A phenylalanine sits in the middle of the binding site on this target, a TRASH domain-containing protein from Thermoproteota. It projects from a helix, amid hydrophobic side chains bordered by charged ones. The binder is a helical minibinder of 91 residues. All structures and binding effects here are computed, not measured, and may be mistaken.

Target sequence: MVRNKRYKCIVCGRMFPEGQGIVLQRGGVTLTFHSKACAVKFFRLMVETIDEGEFKKVARSLVKEFEEALKRREKRKQI

Starting binder: SMLAIFAEILLAILKAANRSGKYKKEIDKADRMLKEEPEKLTETYMMLAKLGIKVLEHDLADPDSDDSEEEKELMRIVIKLLKKQIKILKK

Folding the sequences together gives this model.
């Protein structure tokens, strides 16, 4: 039986088991996407933002922006 | 580095989009280069970007795709951005 580690998509907030979706852990960065579409959305925003700014600044803002979007989705669900 | 994060995310997208396995050899080569030759990061990213255009175009043409029109539009936008990135990296 495979140990069933669960991840939360940083873009849409959906939970997914290890072996599905996309999990990236490199350096101090952990990115989790339940689907290709969420990874593509994150990539698009990251690339568009970095064309106009420094990576460190953008990466911090981008992670926070998706976390806030997830909180907004969680709030709606809890109402 | 910044470009390394771009490469990791792009690589993961391509693995997910390469359902047929058509580009497995190219994806595996890029994966090895990213891990074993970090000094060649720009070259590796260029290869990933060029490969990404092919993989995503192939995925968009897949008649068995369950992707929504919104998801397909995101992939088209990314293809456009990859073309732009290639141009930027050539100087």
């Amino acid at each position: 039986m495979v140990r069933n580690k669960r991840y939360k998509c940083i873009v849409c907030g959906r939970m997914f088991p290890e072996g599905q979706g996309i999990v990236l852990q490199r350096g101090g960065v952990t990115l989790t996407f339940h689907s290709k579409a969420c990874a593509v959305k994150f990539f698009r925003l990251m690339v568009e933002t970095i064309d106009e700014g420094e990576f460190k600044k953008v990466a911090r803002s981008l992670v926070k922006e998706f976390e806030e979007a997830l909180k907004r989705r969680e709030k709606r669900k809890q109402i | 580095s910044m470009l390394a994060i771009f490469a990791e995310i792009l690589l993961a997208i391509l693995k997910a989009a390469n359902r047929s396995g058509k580009y497995k050899k190219e994806i595996d080569k890029a994966d090895r280069m990213l891990k074993e030759e970090p000094e060649k990061l720009t070259e590796t990213y260029m290869m990933l970007a060029k490969l990404g255009i092919k993989v995503l175009e192939h995925d968009l043409a897949d008649p068995d795709s369950d992707d929504s029109e919104e998801e397909k539009e995101l992939m088209r936008i990314v293809i456009k951005l990859l073309k732009k990135q290639i141009k930027i990296l050539k100087k």

That phenylalanine is target F43, which meets the binder's first and fourth helices. Each design below is made from, and compared with, the working design, meaning the best so far.

## L74N

Q: Does L74N bind more tightly or more loosely than the starting binder?

A: Far more tightly, by prediction. On the fourth helix, leucine rests against target K41 and R44. Asparagine keeps the K41 contact and hydrogen-bonds to R44, so a polar group probably suits this charged edge better. The first helix also gains contacts with target F55 and K36. L74N is carried forward.

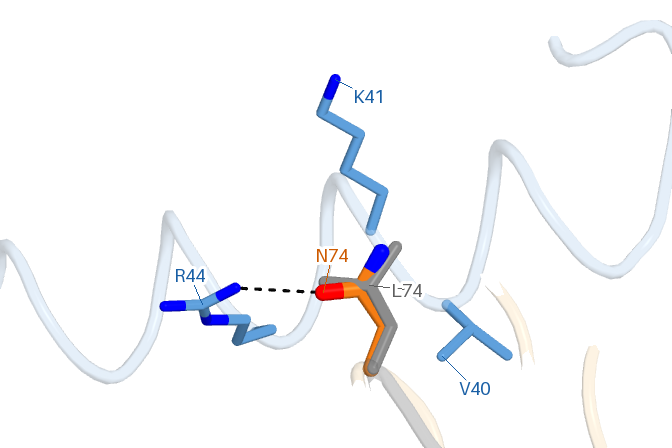
L74N beside target V40, K41 and R44, with the old side chain gray, the new one orange and target residues blue. Only one of the repeated predictions is pictured each time, with dashes for its possible hydrogen bonds; the discussion ignores those that don't recur across predictions.

## M2I

Q: True or false: relative to the working design, M2I would favor binding.

A: False; predicted binding is about the same. Methionine, on the first helix, reaches target I50 and V58. The shorter isoleucine reaches only I50, suggesting that this V58 contact is dispensable. Methionine stays.

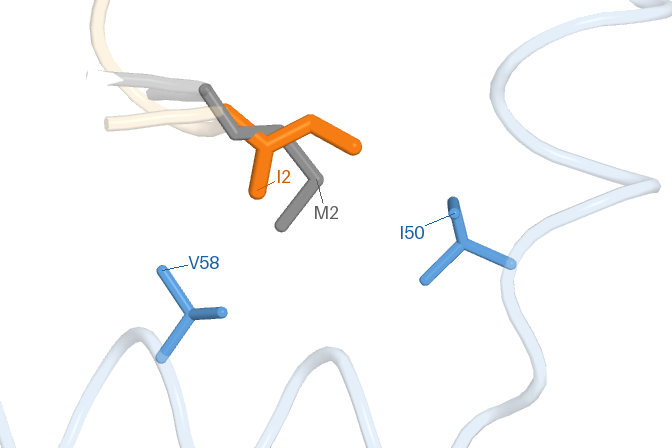
M2I with target I50 and V58.

## S1V/E71M

Q: For S1V/E71M, which way does binding move, if at all?

A: Steeply downward, in the prediction. Binder S1 grazes target L62, whereas valine meets V63. On the fourth helix, methionine extends glutamate's contact with target A37 to K36 and V40. Removing a negative charge near K36 may outweigh the added contact, but neither substitution is tested alone. Both are set aside.

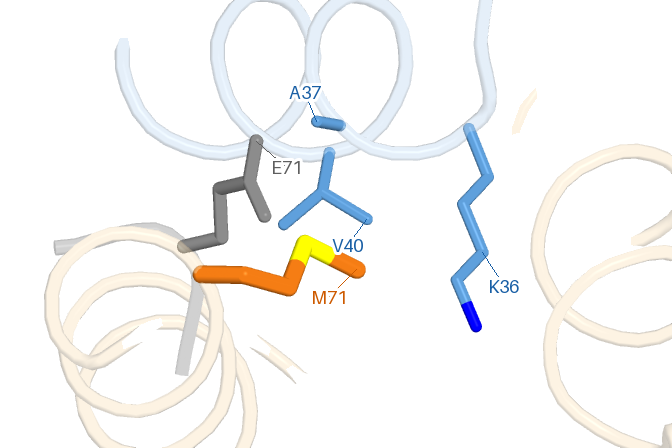
E71M with target K36, A37 and V40.

## L41I

Q: Judge L41I: does binding drop?

A: No, it is predicted to hold steady. Both side chains only brush target L62 from the third helix, so their shape probably matters little to the interface. Leucine stays.

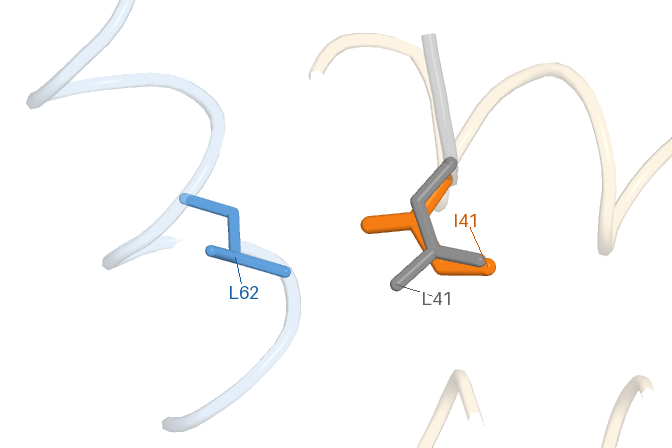
L41I near target L62.

## Y45F/V78Q

Q: Is binding diminished in Y45F/V78Q?

A: Yes, predicted binding is greatly diminished. In the working design, binder Y45 lies against target F55, and binder V78 against target F43 and R44. The variant cannot be placed reliably, so its contacts are unknown. A polar amide beside F43 is a plausible cause, though the lost tyrosine hydroxyl could contribute. Neither substitution is kept.

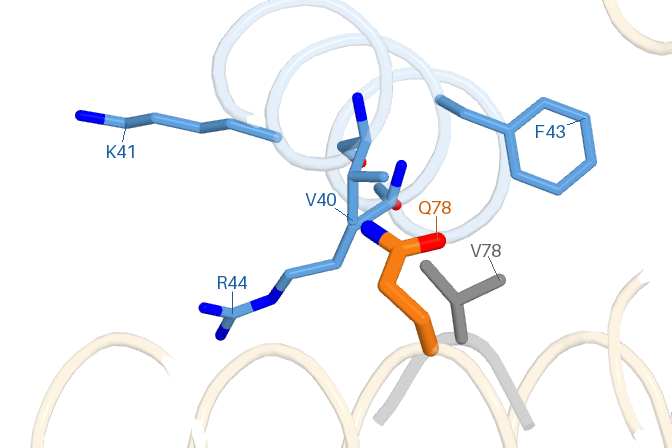
V78Q laid onto the earlier design's pose, with target V40, K41, F43 and R44.

## T42V

Q: Would you say T42V binds more tightly or more loosely than the working design?

A: Neither; it is predicted to bind about as well. On the third helix, threonine touches target V63, while the similarly sized valine touches A59, apparently an even trade. The working design is unchanged.

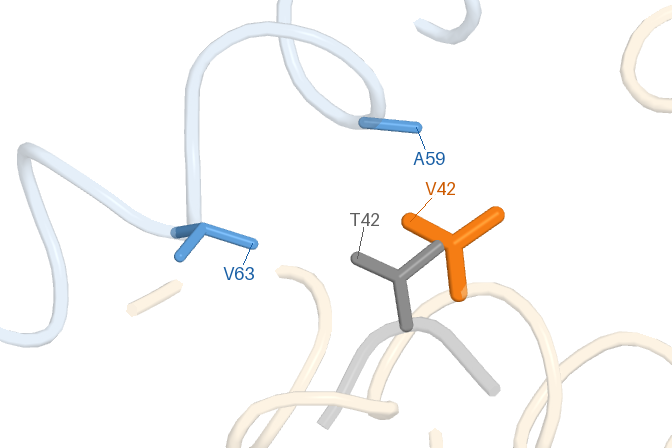
T42V with target A59 and V63.

## D59R

Q: True or false: D59R would favor binding.

A: False; it is predicted to disfavor binding. Binder D59, on the third helix, forms a salt bridge with target K36. Arginine puts a positive charge beside that lysine, likely turning attraction into repulsion. Binder E71 picks up a bridge to the same lysine, seemingly without making up the loss. Aspartate stays.

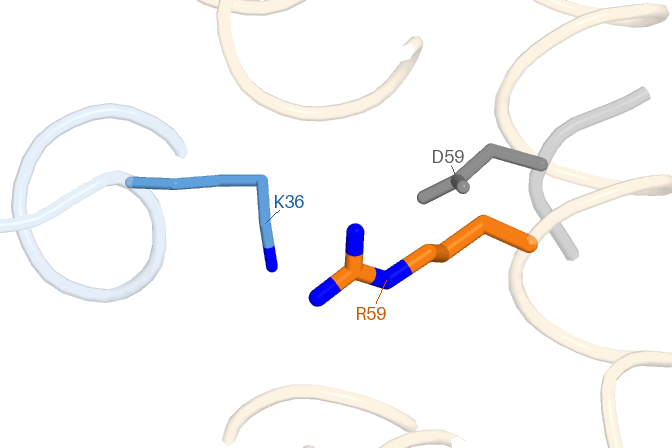
D59R beside target K36.

## L3I/F6M

Q: For L3I/F6M, what is the direction of any change in binding?

A: Upward: predicted binding improves. On the first helix, isoleucine keeps leucine's contact with target F55 and exchanges L62 for V58 and A59. Methionine keeps phenylalanine's contacts with target M46 and F55 but gives up V47 and I50. A flexible chain in place of a rigid ring may let the helix settle better, though the credit cannot be divided. Both substitutions join the working design.

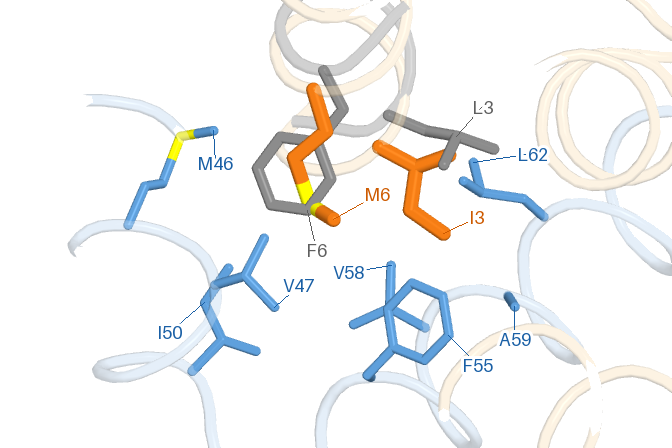
L3I and F6M with target M46, V47, I50, F55, V58, A59 and L62.

## V78Q

Q: Judge V78Q on its own: does binding drop?

A: Yes, predicted binding drops sharply. Valine sits against target F43 and R44, and with glutamine there is again no trustworthy model of the complex. This substitution is thus damaging without Y45F, probably because a longer, polar side chain fits poorly against the aromatic ring. Valine stays.

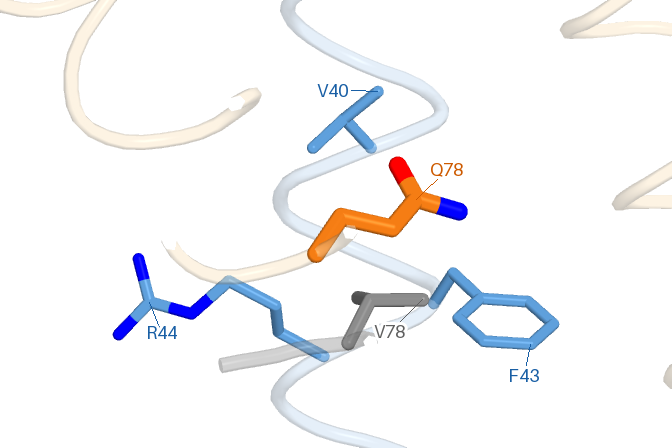
V78Q with target V40, F43 and R44.

## T42V/K91Q

Q: Is binding diminished in T42V/K91Q?

A: No; it is predicted to be enhanced. Binder T42 by now hydrogen-bonds to the backbone of target A59 and touches V63. Valine loses that bond but nestles among A59, L62 and V63. At the binder's tail, lysine skims target K56 and R60, whereas glutamine hydrogen-bonds to K56 and makes a backbone hydrogen bond with R60.

Since T42V alone is neutral in an earlier design, relief of charge repulsion at the tail is a tempting explanation, but the backgrounds differ. Both substitutions are carried forward.

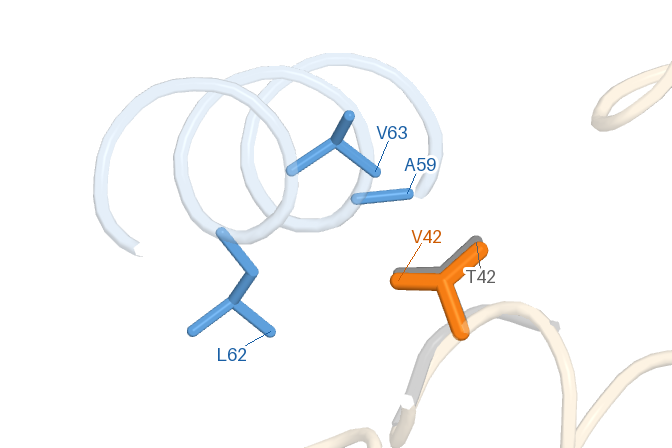
T42V with target A59, L62 and V63.

## M6L/N74D

Q: Could you tell me whether M6L/N74D binds more tightly or more loosely?

A: Neither; modelled binding is much the same. Leucine covers target F43, M46, I50 and F55, as methionine now does. Aspartate replaces the hydrogen bond to target R44 with a salt bridge and touches K41. Each position keeps its hydrophobic or polar character, which may explain the tie. Neither substitution is adopted.

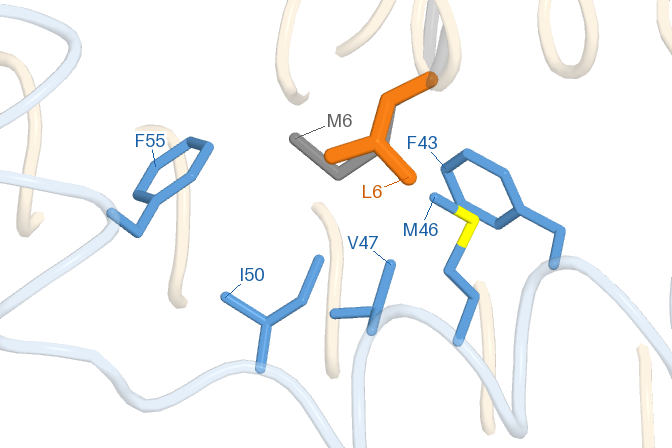
M6L with target F43, M46, V47, I50 and F55.

## Y45R/M75S

Q: True or false: Y45R/M75S would favor binding.

A: False; it is expected to weaken binding. Tyrosine leans on target F55, while arginine finds no lasting partner. Methionine covers target V40, which the small serine scarcely reaches. Either loss of hydrophobic contact could be responsible, and the pair is set aside.

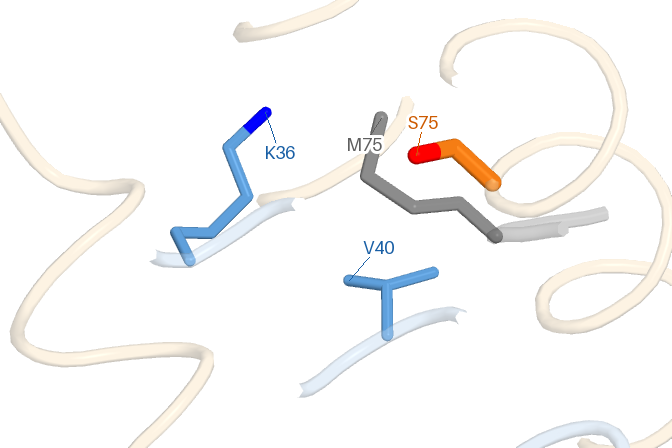
M75S with target K36 and V40.

## Y45G

Q: For Y45G, in which direction does binding shift, if any?

A: Downward: predicted binding deteriorates. Glycine has no side chain to replace the ring against target F55. Binder Q85 also loses touch with that residue, and binder M6 with target F43. The tyrosine may therefore support its neighbors, and glycine may also loosen the third helix. Tyrosine stays.

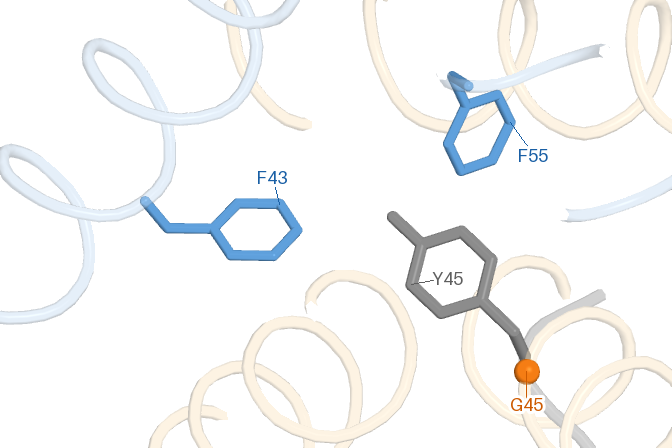
Y45G with target F43 and F55.

## I3W/E71V

Q: Judge I3W/E71V: does binding drop?

A: Yes, it is computed to drop. Tryptophan meets target F55, V58, A59 and L62 just as isoleucine does, and valine keeps glutamate's contact with target A37, so these contacts do not explain the result. Elsewhere, binder M6 and Y45 part from target F43 and F55, respectively. Crowding by the large ring or loss of the acid may be involved. Neither substitution is kept.

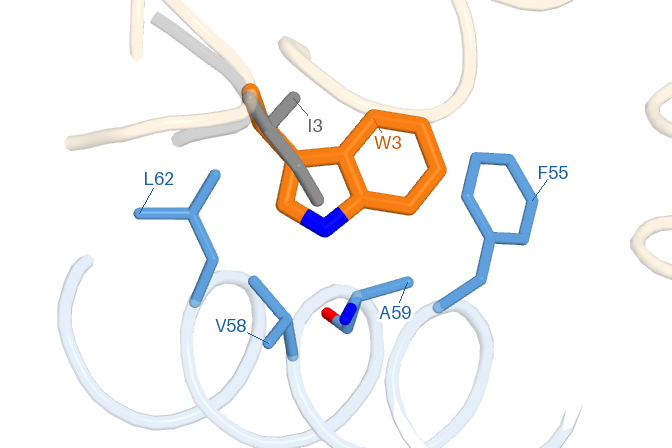
I3W with target F55, V58, A59 and L62.

## I9L

Q: Is binding diminished in I9L?

A: No, it is essentially undiminished in the prediction. From the first helix, both side chains reach target L24, F42 and F43, with leucine trading L31 and M46 for F33. This hydrophobic pocket seems to accept either shape. Isoleucine stays.

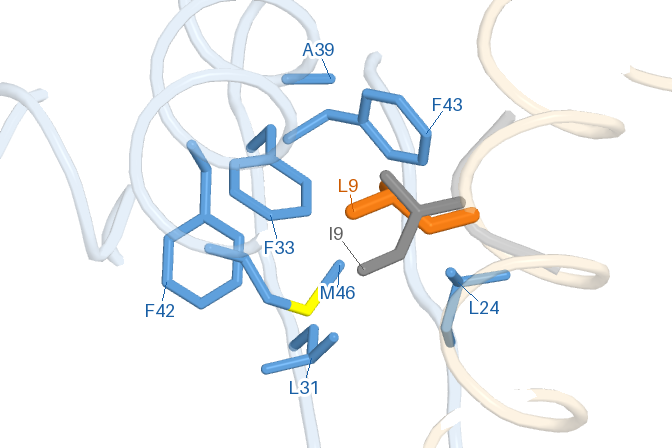
I9L with target L24, L31, F33, F42, F43 and M46.

## A16R/L81Y

Q: Does A16R/L81Y bind more tightly or more loosely than the working design?

A: Neither; it is expected to bind about as well. Arginine keeps alanine's contact with target K36, reaches G21 and I22, and hydrogen-bonds to the backbone of Q20 and G21. Tyrosine retains leucine's contacts with target V47 and E48 but loses R44, and binder K84 loses its salt bridge to target E52. Gains and losses may cancel. The pair is not adopted.

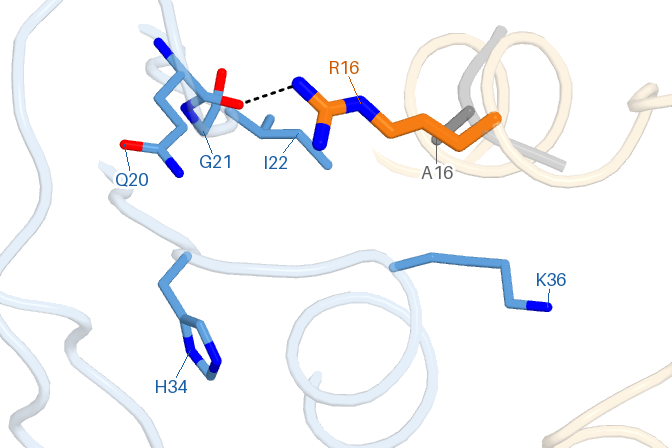
A16R with target Q20, G21, I22, H34 and K36.

## A12W/I88E

Q: True or false: A12W/I88E would favor binding.

A: False; predicted binding is weaker. Alanine fits against target I22 and L24, while tryptophan leaves L24 and spreads over G21, I22, S35, K36 and A39. On the fourth helix, glutamate gives up isoleucine's contacts with target F55 and K56 and places a like charge beside E52. Repulsion, lost hydrophobic contact or the tryptophan's bulk could each contribute. Both substitutions are set aside.

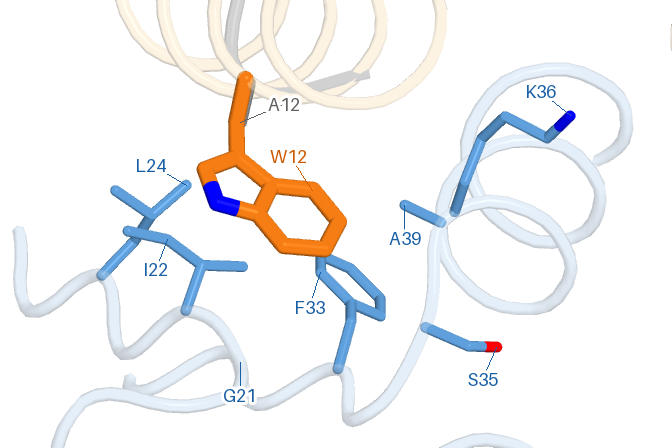
A12W with target G21, I22, L24, S35, K36 and A39.

## L81Q/Q85L

Q: For L81Q/Q85L, what is the direction of any change in binding?

A: Downward: modelled binding deteriorates. Binder Q81 keeps leucine's contacts with target R44 and V47, loses E48, and hydrogen-bonds to the R44 backbone. One turn along, binder L85 adds target V47 to glutamine's contact with F55. These contacts offer no clear explanation, though partly burying an amide at position 81 may be costly. Neither substitution is kept.

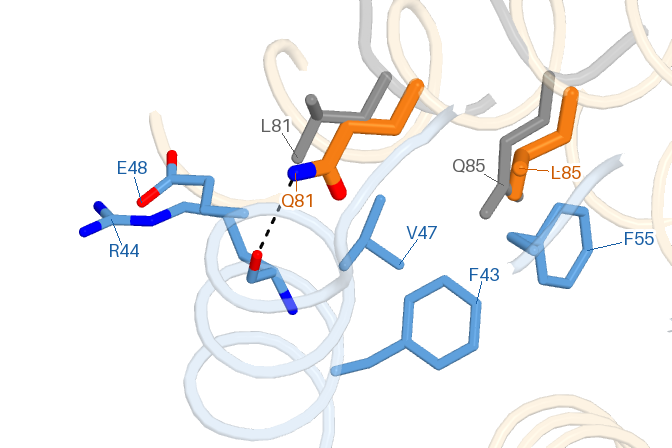
L81Q and Q85L with target F43, R44, V47, E48 and F55.

## What the target wants

The best design overall is L3I/F6M/T42V/L74N/K91Q, predicted to bind far better than the starting binder, with a confidently modelled interface.

Its sequence: SMIAIMAEILLAILKAANRSGKYKKEIDKADRMLKEEPEKLVETYMMLAKLGIKVLEHDLADPDSDDSEEEKENMRIVIKLLKKQIKILKQ

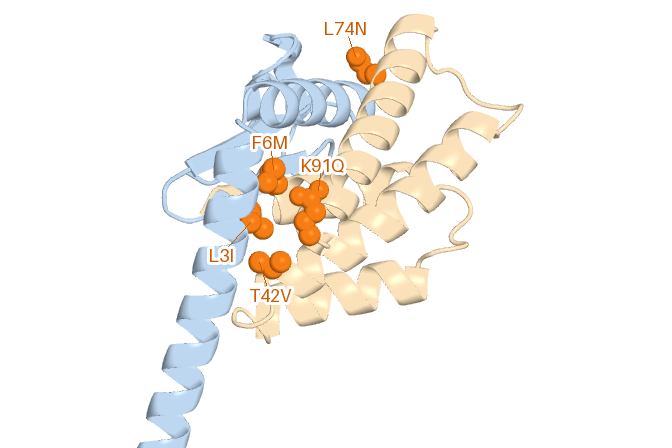
The whole final complex, with the target pale blue, the binder pale orange and side chains that differ from the start as orange spheres.

The predictions favor hydrophobic cover over the target's F43 and F55. Binder M6, I9, L10, I13, V78 and L82 surround the first, while I3, M6, Y45, I88 and L89 meet the second. The clearest evidence supports a compact, nonpolar valine at binder position 78 and retaining the tyrosine at 45. Medium-sized hydrophobic side chains suit positions 3, 6 and 9, and conservative swaps are tolerated at 2, 9, 41 and 42.

Around that core, the predictions favor polar partners for the target's positive charges: an acid at binder position 59 for target K36, asparagine or aspartate at 74 for target R44, and, on paired evidence, glutamine at 91 for target K56 and R60.

They disfavor glutamine at binder position 78, glycine at 45 and a positive charge at 59. Less certainly, because these come in pairs, they disfavor tryptophan at 3 or 12, removing the acid at 71, and polar replacements at 75, 81 or 88. Extra contacts alone do not reliably improve predicted binding; the favored pattern is a snug nonpolar center with a complementary polar rim.